# Fitting a helical minibinder to ribonuclease H

This site on bacterial ribonuclease H asks a binder to handle several kinds of chemistry at once: clustered carboxylates, aromatic rings, and stretches rich in lysine and glutamate. An 85-residue minibinder has to cover the nonpolar surfaces without burying charges that lack partners. All structures and binding effects described here are predicted by computer, not measured at the bench.

Target sequence: MKSHATFVFADGACSGNPGPGGWGVIIATPDGQVVELGGHEPETTNNRMELTAVGKALRHLEATPGPLHIHTDSTYVIQGITRWAFGWSKRGWKTADGKEVANTAYWKRLMALLAQRKQVHTGEAAAVEWHYVRGHVGVPGNERVDAIAVSFSRGKGQRLYTGALSTYEVDIHDVPEDTSVPEESPKQREAKAKAHSYLSQVGRSVKRHATWAACERRVKGVSDARFKKTRSAEDEAQILDDWGVRPEDVQSED

Starting binder: DFSIEDVEDVIDEIDEDDKEKFKELRWIVRSYQMSDNTDEDLEEIFERLSKAFSKDIADRFFLLLRGGFDQDLLQFTEEKIEELD

Backbone model:
């Protein structure tokens, strides 16, 4: 059952969000060597530590030809690097509301490391595969790297292994056959209509918003506030009529 | 694959007396239902889950939302909030 791939496990931990954090990495190379890495951050977040762990692994493996099989229990990391980050980069790392994407510096660093691999290696040697493993279900490499990350988050790291695979106590190649992240339900995707607008009502004041975020900011925590997603200009008019509100009395978004 | 039992299981892992976490979950589920679920919207949903819950619970809620269990999550969350009144 020997693989020509380098096996990587990466994990982040944080005692609070934000708070003290730690990260851990296990690397098993095809030549039968294992390296454990780990570190502490005094003030960070769970997601930042997950990104940091993967970045540390890629940096350590910079000159090591792939394929690399990177295992993580972070859906944030996998969704971001396989789906979100390319779009964010093209749009200048801004959300629809013009705010900076969370953790932009961490994403940029990670993408730069991946791009660097394609410059140094070619073909299969440049390949990186992303593998999701559910946390706390007995995947040995993930359990060990979680223990490393947690120990560093507490300010007292565990002893880190460096040596031969043959003397390594963790069964690093024992991974599930299916390591994909579940996809969105096709039924839910088709049923969900894009918004035409969002309406909010606070007291007698009715506003139209272009985004849910703007609408939510107005109504969250406000007693007797109303809100509605509209699907067309006609739908909006019907909702306003149902509310007893004239279209000319609707204020535009702030 | 997820089921209605997975919804109940993850809800039951929240401290049953923590009304504020259930209220925040309700707004997160509402935000998922109301938004266009662009990549930016989904990242924001995940960040809110991560701030309110542990890593494992946040991941499970996110996957349940993506799996079409948003109405079930909303219903169980509402029931928990009513029990605490």
């Amino acid at each position: 059952m020997k693989s020509h791939a380098t096996f990587v496990f990466a994990d982040g931990a944080c005692s609070g969000n934000p708070g003290p954090g730690g990260w851990g990495v296990i690397i098993a190379t095809p030549d039968g060597q294992v390296v454990e890495l780990g570190g502490h951050e005094p003030e960070t977040t769970n997601n930042r530590m997950e990104l940091t762990a993967v970045g540390k692994a890629l940096r350590h493996l910079e000159a090591t030809p792939g394929p690399l099989h990177i295992h993580t229990d972070s859906t944030y990391v996998i969704q971001g690097i396989t789906r979100w980050a390319f779009g964010w980069s093209k749009r200048g790392w801004k959300t629809a509301d013009g705010k900076e994407v969370a953790n932009t510096a961490y994403w940029k660093r990670l993408m730069a490391l991946l791009a660097q691999r394609k410059q140094v290696h070619t073909g299969e040697a440049a390949a990186v595969e992303w593998h999701y493993v559910r946390g706390h279900v007995g995947v040995p490499g993930n359990e060990r790297v979680d223990a490393i990350a947690v120990s560093f988050s507490r300010g007292k790291g565990q002893r880190l292994y460096t040596g031969a695979l043959s003397t390594y106590e963790v069964d690093i190649h024992d991974v599930p056959e299916d390591t994909s992240v579940p996809e969105e339900s096709p039924k839910q995707r088709e049923a969900k209509a894009k918004a035409h607008s969002y309406l909010s009502q606070v007291g007698r004041s009715v506003k139209r918003h272009a985004t849910w975020a703007a609408c939510e900011r107005r109504v969250k925590g406000v007693s007797d506030a109303r809100f509605k997603k509209t699907r067309s200009a006609e739908d909006e008019a019907q909702i306003l009529d149902d509310w007893g509100v004239r279209p000319e009395d609707v204020q535009s978004e702030d | 694959d997820f089921s209605i039992e997975d919804v109940e299981d993850v809800i039951d892992e929240i401290d049953e007396d923590d009304k504020e976490k259930f209220k925040e979950l309700r707004w997160i589920v509402r935000s998922y239902q109301m938004s266009d679920n662009t990549d930016e919207d989904l990242e924001e949903i995940f960040e809110r889950l991560s701030k309110a819950f542990s890593k494992d619970i946040a991941d499970r809620f996110f996957l349940l939302l993506r799996g079409g269990f948003d109405q079930d999550l909303l219903q169980f969350t509402e029931e928990k909030i009513e029990e605490l009144d």

Each mutant is compared with the parent sequence, meaning the best design so far.

## Aromatic patches facing helices 2 and 3

The first mutant changes binder Glu43 to Arg and Glu47 to Lys. Glu43 rests against target Trp84 and Trp88, while Glu47 only grazes the area around target Tyr76. The pair is inferior by the score. Neither new side chain holds a steady contact, and hydrogen bonds to target Lys192 disappear elsewhere. Lost packing may be responsible, though the substitutions cannot be separated.

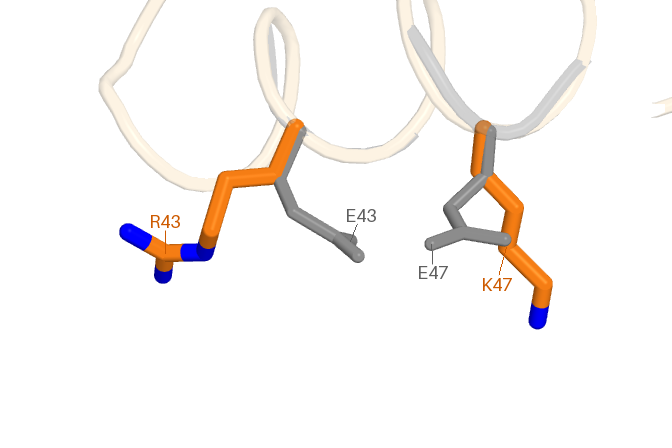
Glu43 to Arg and Glu47 to Lys, with the old binder overlaid on the new pose, old side chains gray and new ones orange; target residues, blue in other close-ups, are too distant to appear. Each close-up shows one of several predicted models, with close polar atoms joined by dashes; the discussion ignores those that don't recur across predictions.

Next, Glu43 to Asp shortens the side chain lying on those tryptophans while keeping its charge. By the score, this too is inferior. Asp43 has no steady partner, suggesting that negative charge alone cannot replace contact with the rings.

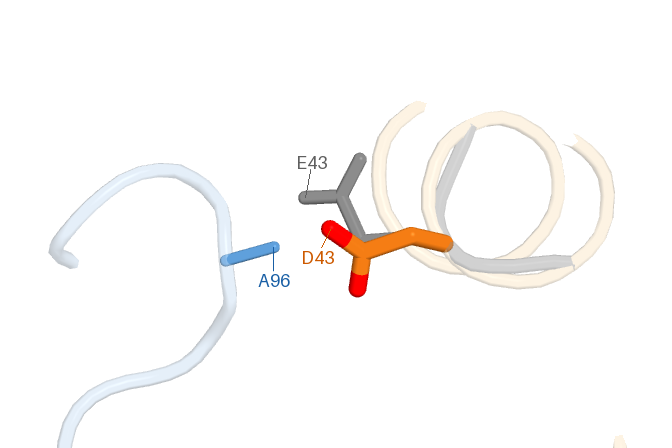
Glu43 to Asp near target Ala96, with the old binder overlaid on the new pose.

On helix 2, Trp27 to Glu comes with Ser31 to Ile. Trp27 lies against target Trp212, Glu216, Val219, Lys220 and Phe227, and Ser31 hydrogen-bonds to Trp212 and Glu216. The mutant is far inferior by the score and cannot be placed reliably on the target. Plausible causes are the loss of a broad ring, a new acid beside Glu216, and the missing hydroxyl.

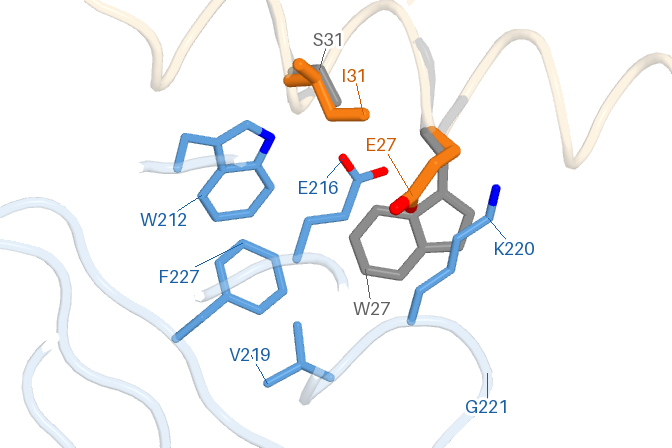
Trp27 to Glu and Ser31 to Ile, overlaid on the parent pose beside target Trp212, Glu216, Lys220 and Phe227.

Another mutant combines Asp41 to Glu, Phe46 to Tyr and Phe61 to Leu. Only Phe46 steadily touches the target, at Tyr76. The score is essentially unchanged, and the starting design remains the parent sequence. Tyr46 keeps that ring contact, while the other positions still have no steady partner.

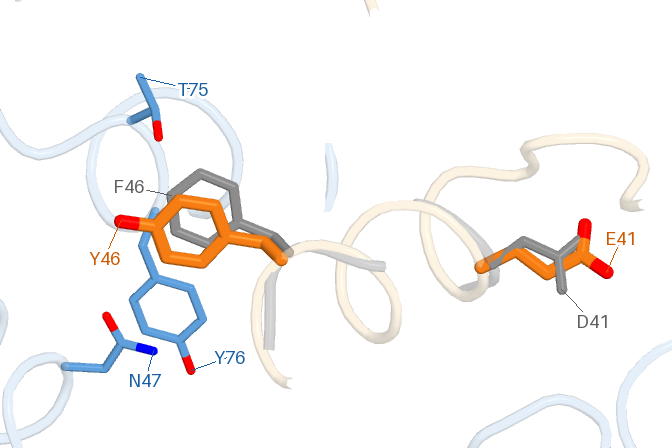
Phe46 to Tyr and Asp41 to Glu, with target Asn47, Thr75 and Tyr76.

Leu42 to Gln alters a helix 3 residue that just brushes target Trp84. This mutant is superior by the score and becomes the parent sequence. Gln42 settles against the indole, and binder Glu40 gains a hydrogen bond to the backbone of target Ala96, although bonds to target Lys192 are lost. Glutamine's longer reach and flat amide may suit this ring better than a branched leucine.

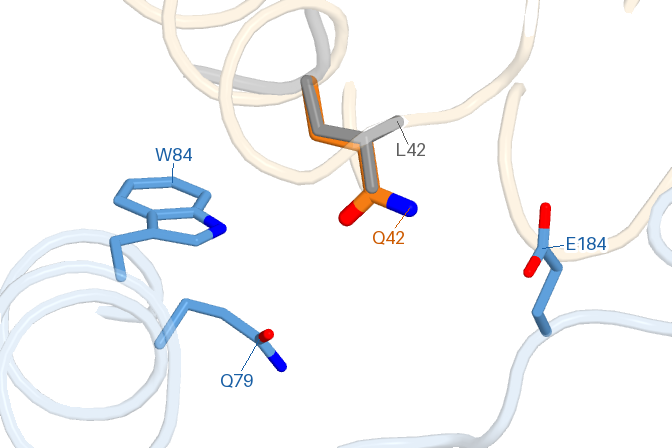
Leu42 to Gln, with target Gln79, Trp84 and Glu184.

## Polar contacts along the loops and helices

Asp39 to Val, Arg48 to Trp and Gly68 to Gln are made together. Asp39 pairs with target Arg83 and touches Trp84, Arg48 pairs with target Glu216 near Lys220, and Gly68 skims target Ser185, Lys187 and Gln188. The result is far inferior by the score. No dependable pose emerges, perhaps because salt bridges are removed or the loop cannot accommodate a side chain at position 68.

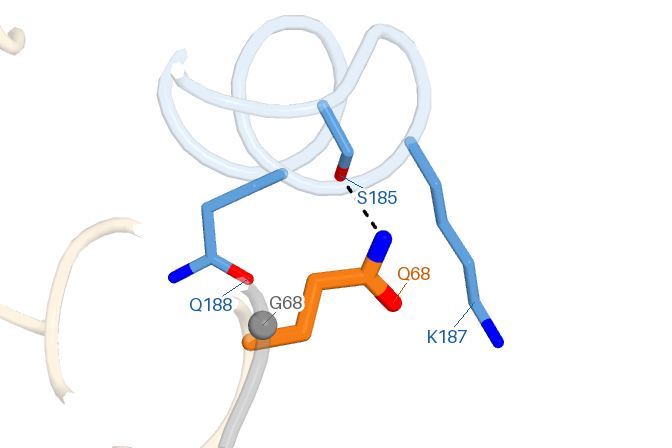
Gly68 to Gln, with target Ser185, Lys187 and Gln188.

The next mutant carries Asn37 to Leu and Asp59 to Asn. Asn37 hydrogen-bonds to target Glu184 and leans on Lys192, while Asp59 bonds to target Thr75 and Tyr132. It scores about level with the parent sequence and is not kept. Leu37 still meets Lys192, and Asn59 bonds to Thr75 and the target's Asp73 backbone, which may offset the lost bonds.

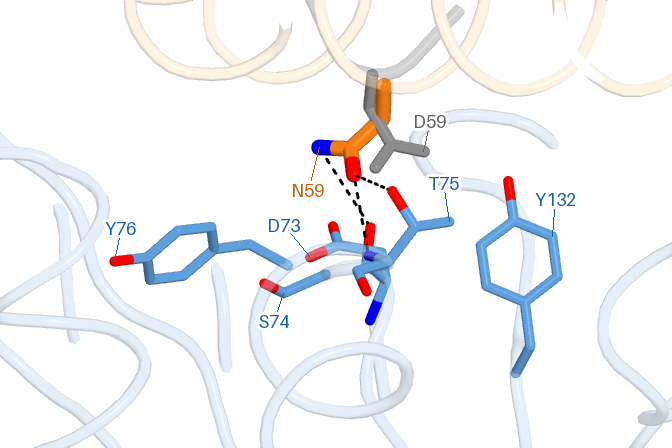
Asp59 to Asn, with target Asp73, Thr75 and Tyr132.

Asn37 to Gly removes the side chain that meets target Glu184 and Lys192. The score hardly moves, so Asn stays. Gly37 makes only glancing contact with Lys192, and binder Tyr32 picks up a bond to Glu184. The side chain at position 37 seems dispensable in this background.

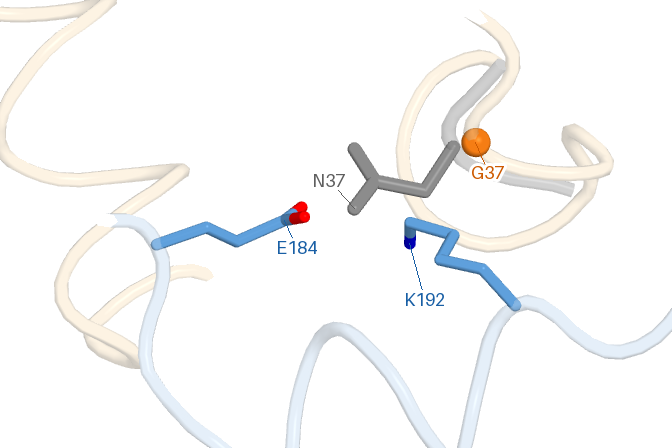
Asn37 to Gly, with target Glu184 and Lys192.

## Around target Tyr76, Trp84 and Trp88

Tyr32 to Phe, Glu43 to His and Asp70 to Glu form the next mutant. Tyr32 and Asp70 both contact target Gln188, and Glu43 lies on target Trp84 and Trp88. The combination is superior by the score, and all three substitutions carry forward.

His43 retains both tryptophans, reaches target Ala102 and hydrogen-bonds to target Tyr76. Phe32 and Glu70 stay with Gln188, and Glu70 adds a salt bridge to target Lys187. A polar ring plausibly fits the aromatic patch better than Glu, Asp or Arg, but His43 cannot take sole credit.

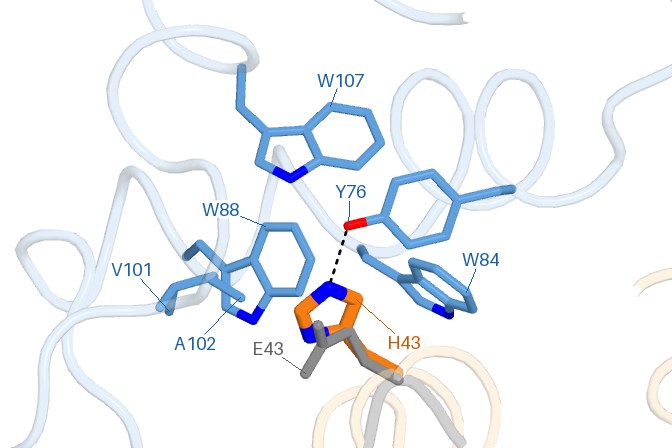
Glu43 to His, with target Tyr76, Trp84, Trp88 and Ala102.

Then come Phe46 to Arg, Arg48 to Glu and Phe62 to Arg. Phe46 touches target Thr75, Tyr76 and Trp84, Phe62 also meets Trp84, and Arg48 pairs with target Glu216. By the score this mutant is far inferior, and its placement is uncertain. Likely liabilities are charges replacing nonpolar packing and an acid facing Glu216.

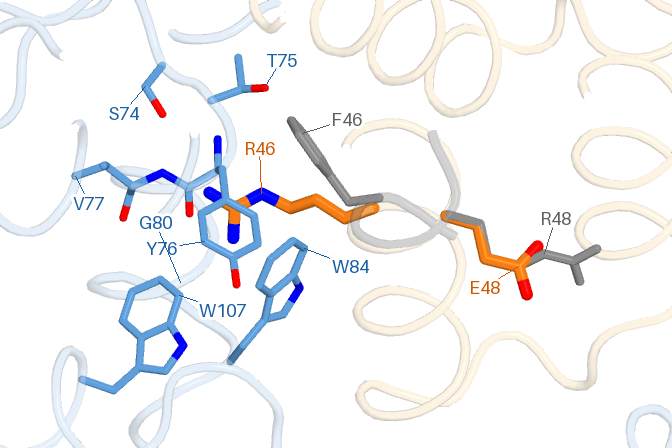
Phe46 to Arg and Arg48 to Glu, overlaid on the parent pose with target Thr75, Tyr76 and Trp84.

Asp59 to Asn now appears alone, at the position bonding to target Thr75 and Tyr132. It ties roughly with the parent sequence, which is retained. Asn59 preserves those hydrogen bonds, so they probably matter more here than charge does.

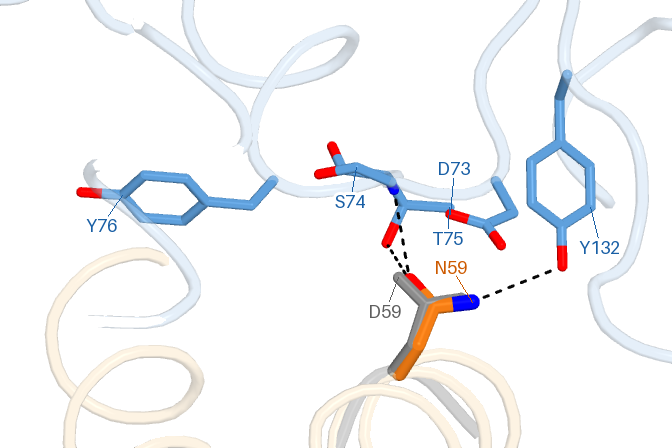
Asp59 to Asn as a single substitution, with target Asp73, Thr75 and Tyr132.

Glu40 to Asp is paired with Phe46 to Met. Glu40 contacts target Thr95 and Ala96, and Phe46 sits against target Thr75, Tyr76 and Trp84. Superior by the score, this mutant becomes the parent sequence. Asp40 keeps the old contacts while adding a hydrogen bond to target Trp88 and a salt bridge to target Arg91. Met46 retains only Tyr76. The shorter acid may position its carboxylate better, although neither substitution is tested alone.

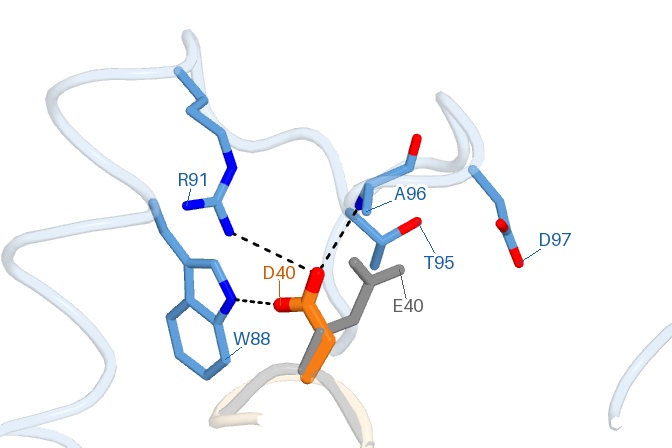
Glu40 to Asp, with target Trp88, Arg91, Thr95 and Ala96.

## Helix 4 and the target loop around Glu184

Ser35 to Thr, Arg66 to Ile and Gly67 to Lys come next. Ser35 bonds to target Lys192. Arg66 lies along target Glu184 and bonds to the backbones of Pro182 and Ser185, while Gly67 grazes Ser185. The score is comparable, and the parent sequence stands. Thr35 now touches target Trp212, Ile66 keeps Glu184 and Ser185, and Lys67 bonds to the target's Glu183 backbone, possibly compensating for the lost Pro182 bond.

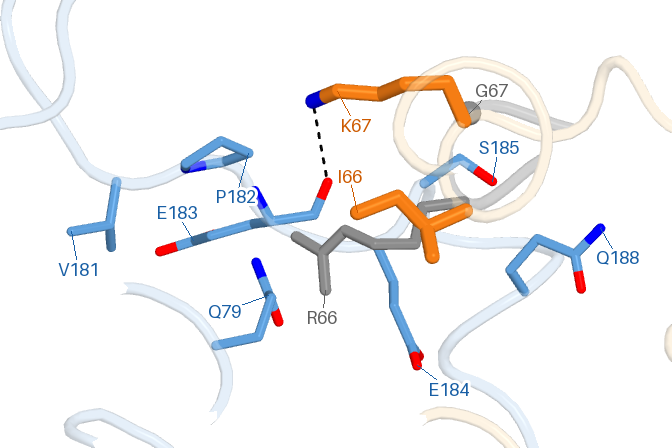
Arg66 to Ile and Gly67 to Lys, with target Pro182, Glu183, Glu184 and Ser185.

A related mutant joins Arg30 to Ile with Ser35 to Thr and Arg66 to Ile. Arg30 lightly touches target Phe227, and the others start with the contacts just described. This one is far inferior by the score, with no reliable pose. Arg30 may matter more than its slight contact suggests, or Lys67 may have supported the previous mutant. The contacts do not settle it.

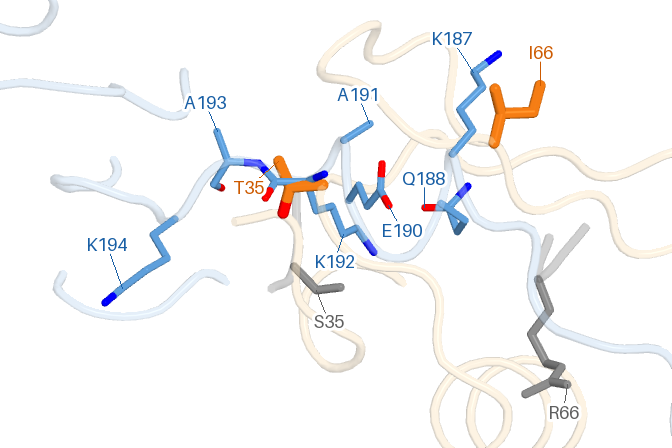
Arg66 to Ile and Ser35 to Thr, overlaid on the parent pose with target Lys187, Gln188 and Lys192.

Asn37 to Leu, Asp59 to Asn and Arg66 to Ile are also combined. Their original side chains hydrogen-bond to target Glu184, to Thr75 and Tyr132, and to the Pro182 backbone, respectively. The mutant proves far inferior by the score. Leu37 rests on target Gln188 and Lys192, Asn59 trades Tyr132 for the target's Asp73 backbone, and Ile66 keeps only its backbone bond to Ser185. Each substitution is tolerated in another context, so the losses may compound, particularly around Glu184.

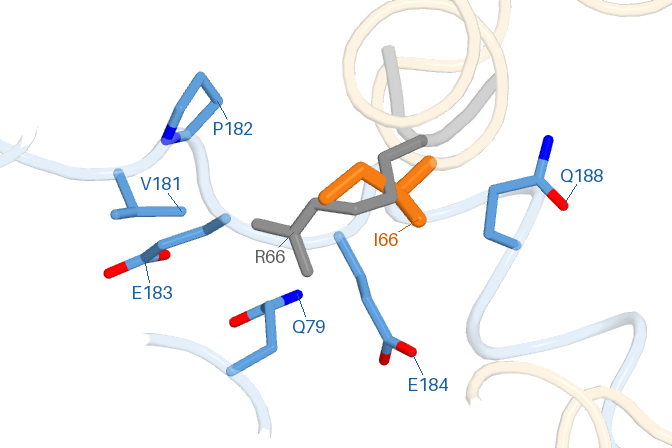
Arg66 to Ile, with target Gln79, Pro182, Glu184 and Gln188.

## The whole interface

The best design carries Tyr32 to Phe, Glu40 to Asp, Leu42 to Gln, Glu43 to His, Phe46 to Met and Asp70 to Glu. It is far superior to the start by the score, and its interface is confidently predicted.

Final binder: DFSIEDVEDVIDEIDEDDKEKFKELRWIVRSFQMSDNTDDDQHEIMERLSKAFSKDIADRFFLLLRGGFEQDLLQFTEEKIEELD

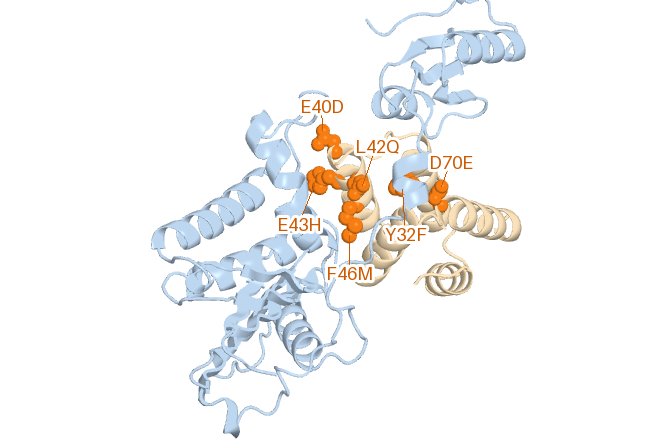
The final complex, with the target pale blue, the binder pale orange and the substituted side chains as orange spheres.

On binder helix 3, the predictions favor a short acid at 40, an amide at 42, a polar ring at 43 and an uncharged packing residue at 46, together covering target Tyr76, Trp84, Trp88 and Arg91. They also favor keeping binder Trp27 and Ser31 against the target's Trp212 patch, and Arg48 opposite target Glu216, though the evidence comes from combined substitutions. Binder Met34 lies on the same patch, and Lys55 pairs with target Asp11, Glu50 and Asp73, but neither is varied. Position 59 accepts either an acid or an amide.

The predictions disfavor losing ring contact at 43, replacing interface aromatics with charged residues, and stripping several polar contacts at once, even when each loss looks harmless elsewhere.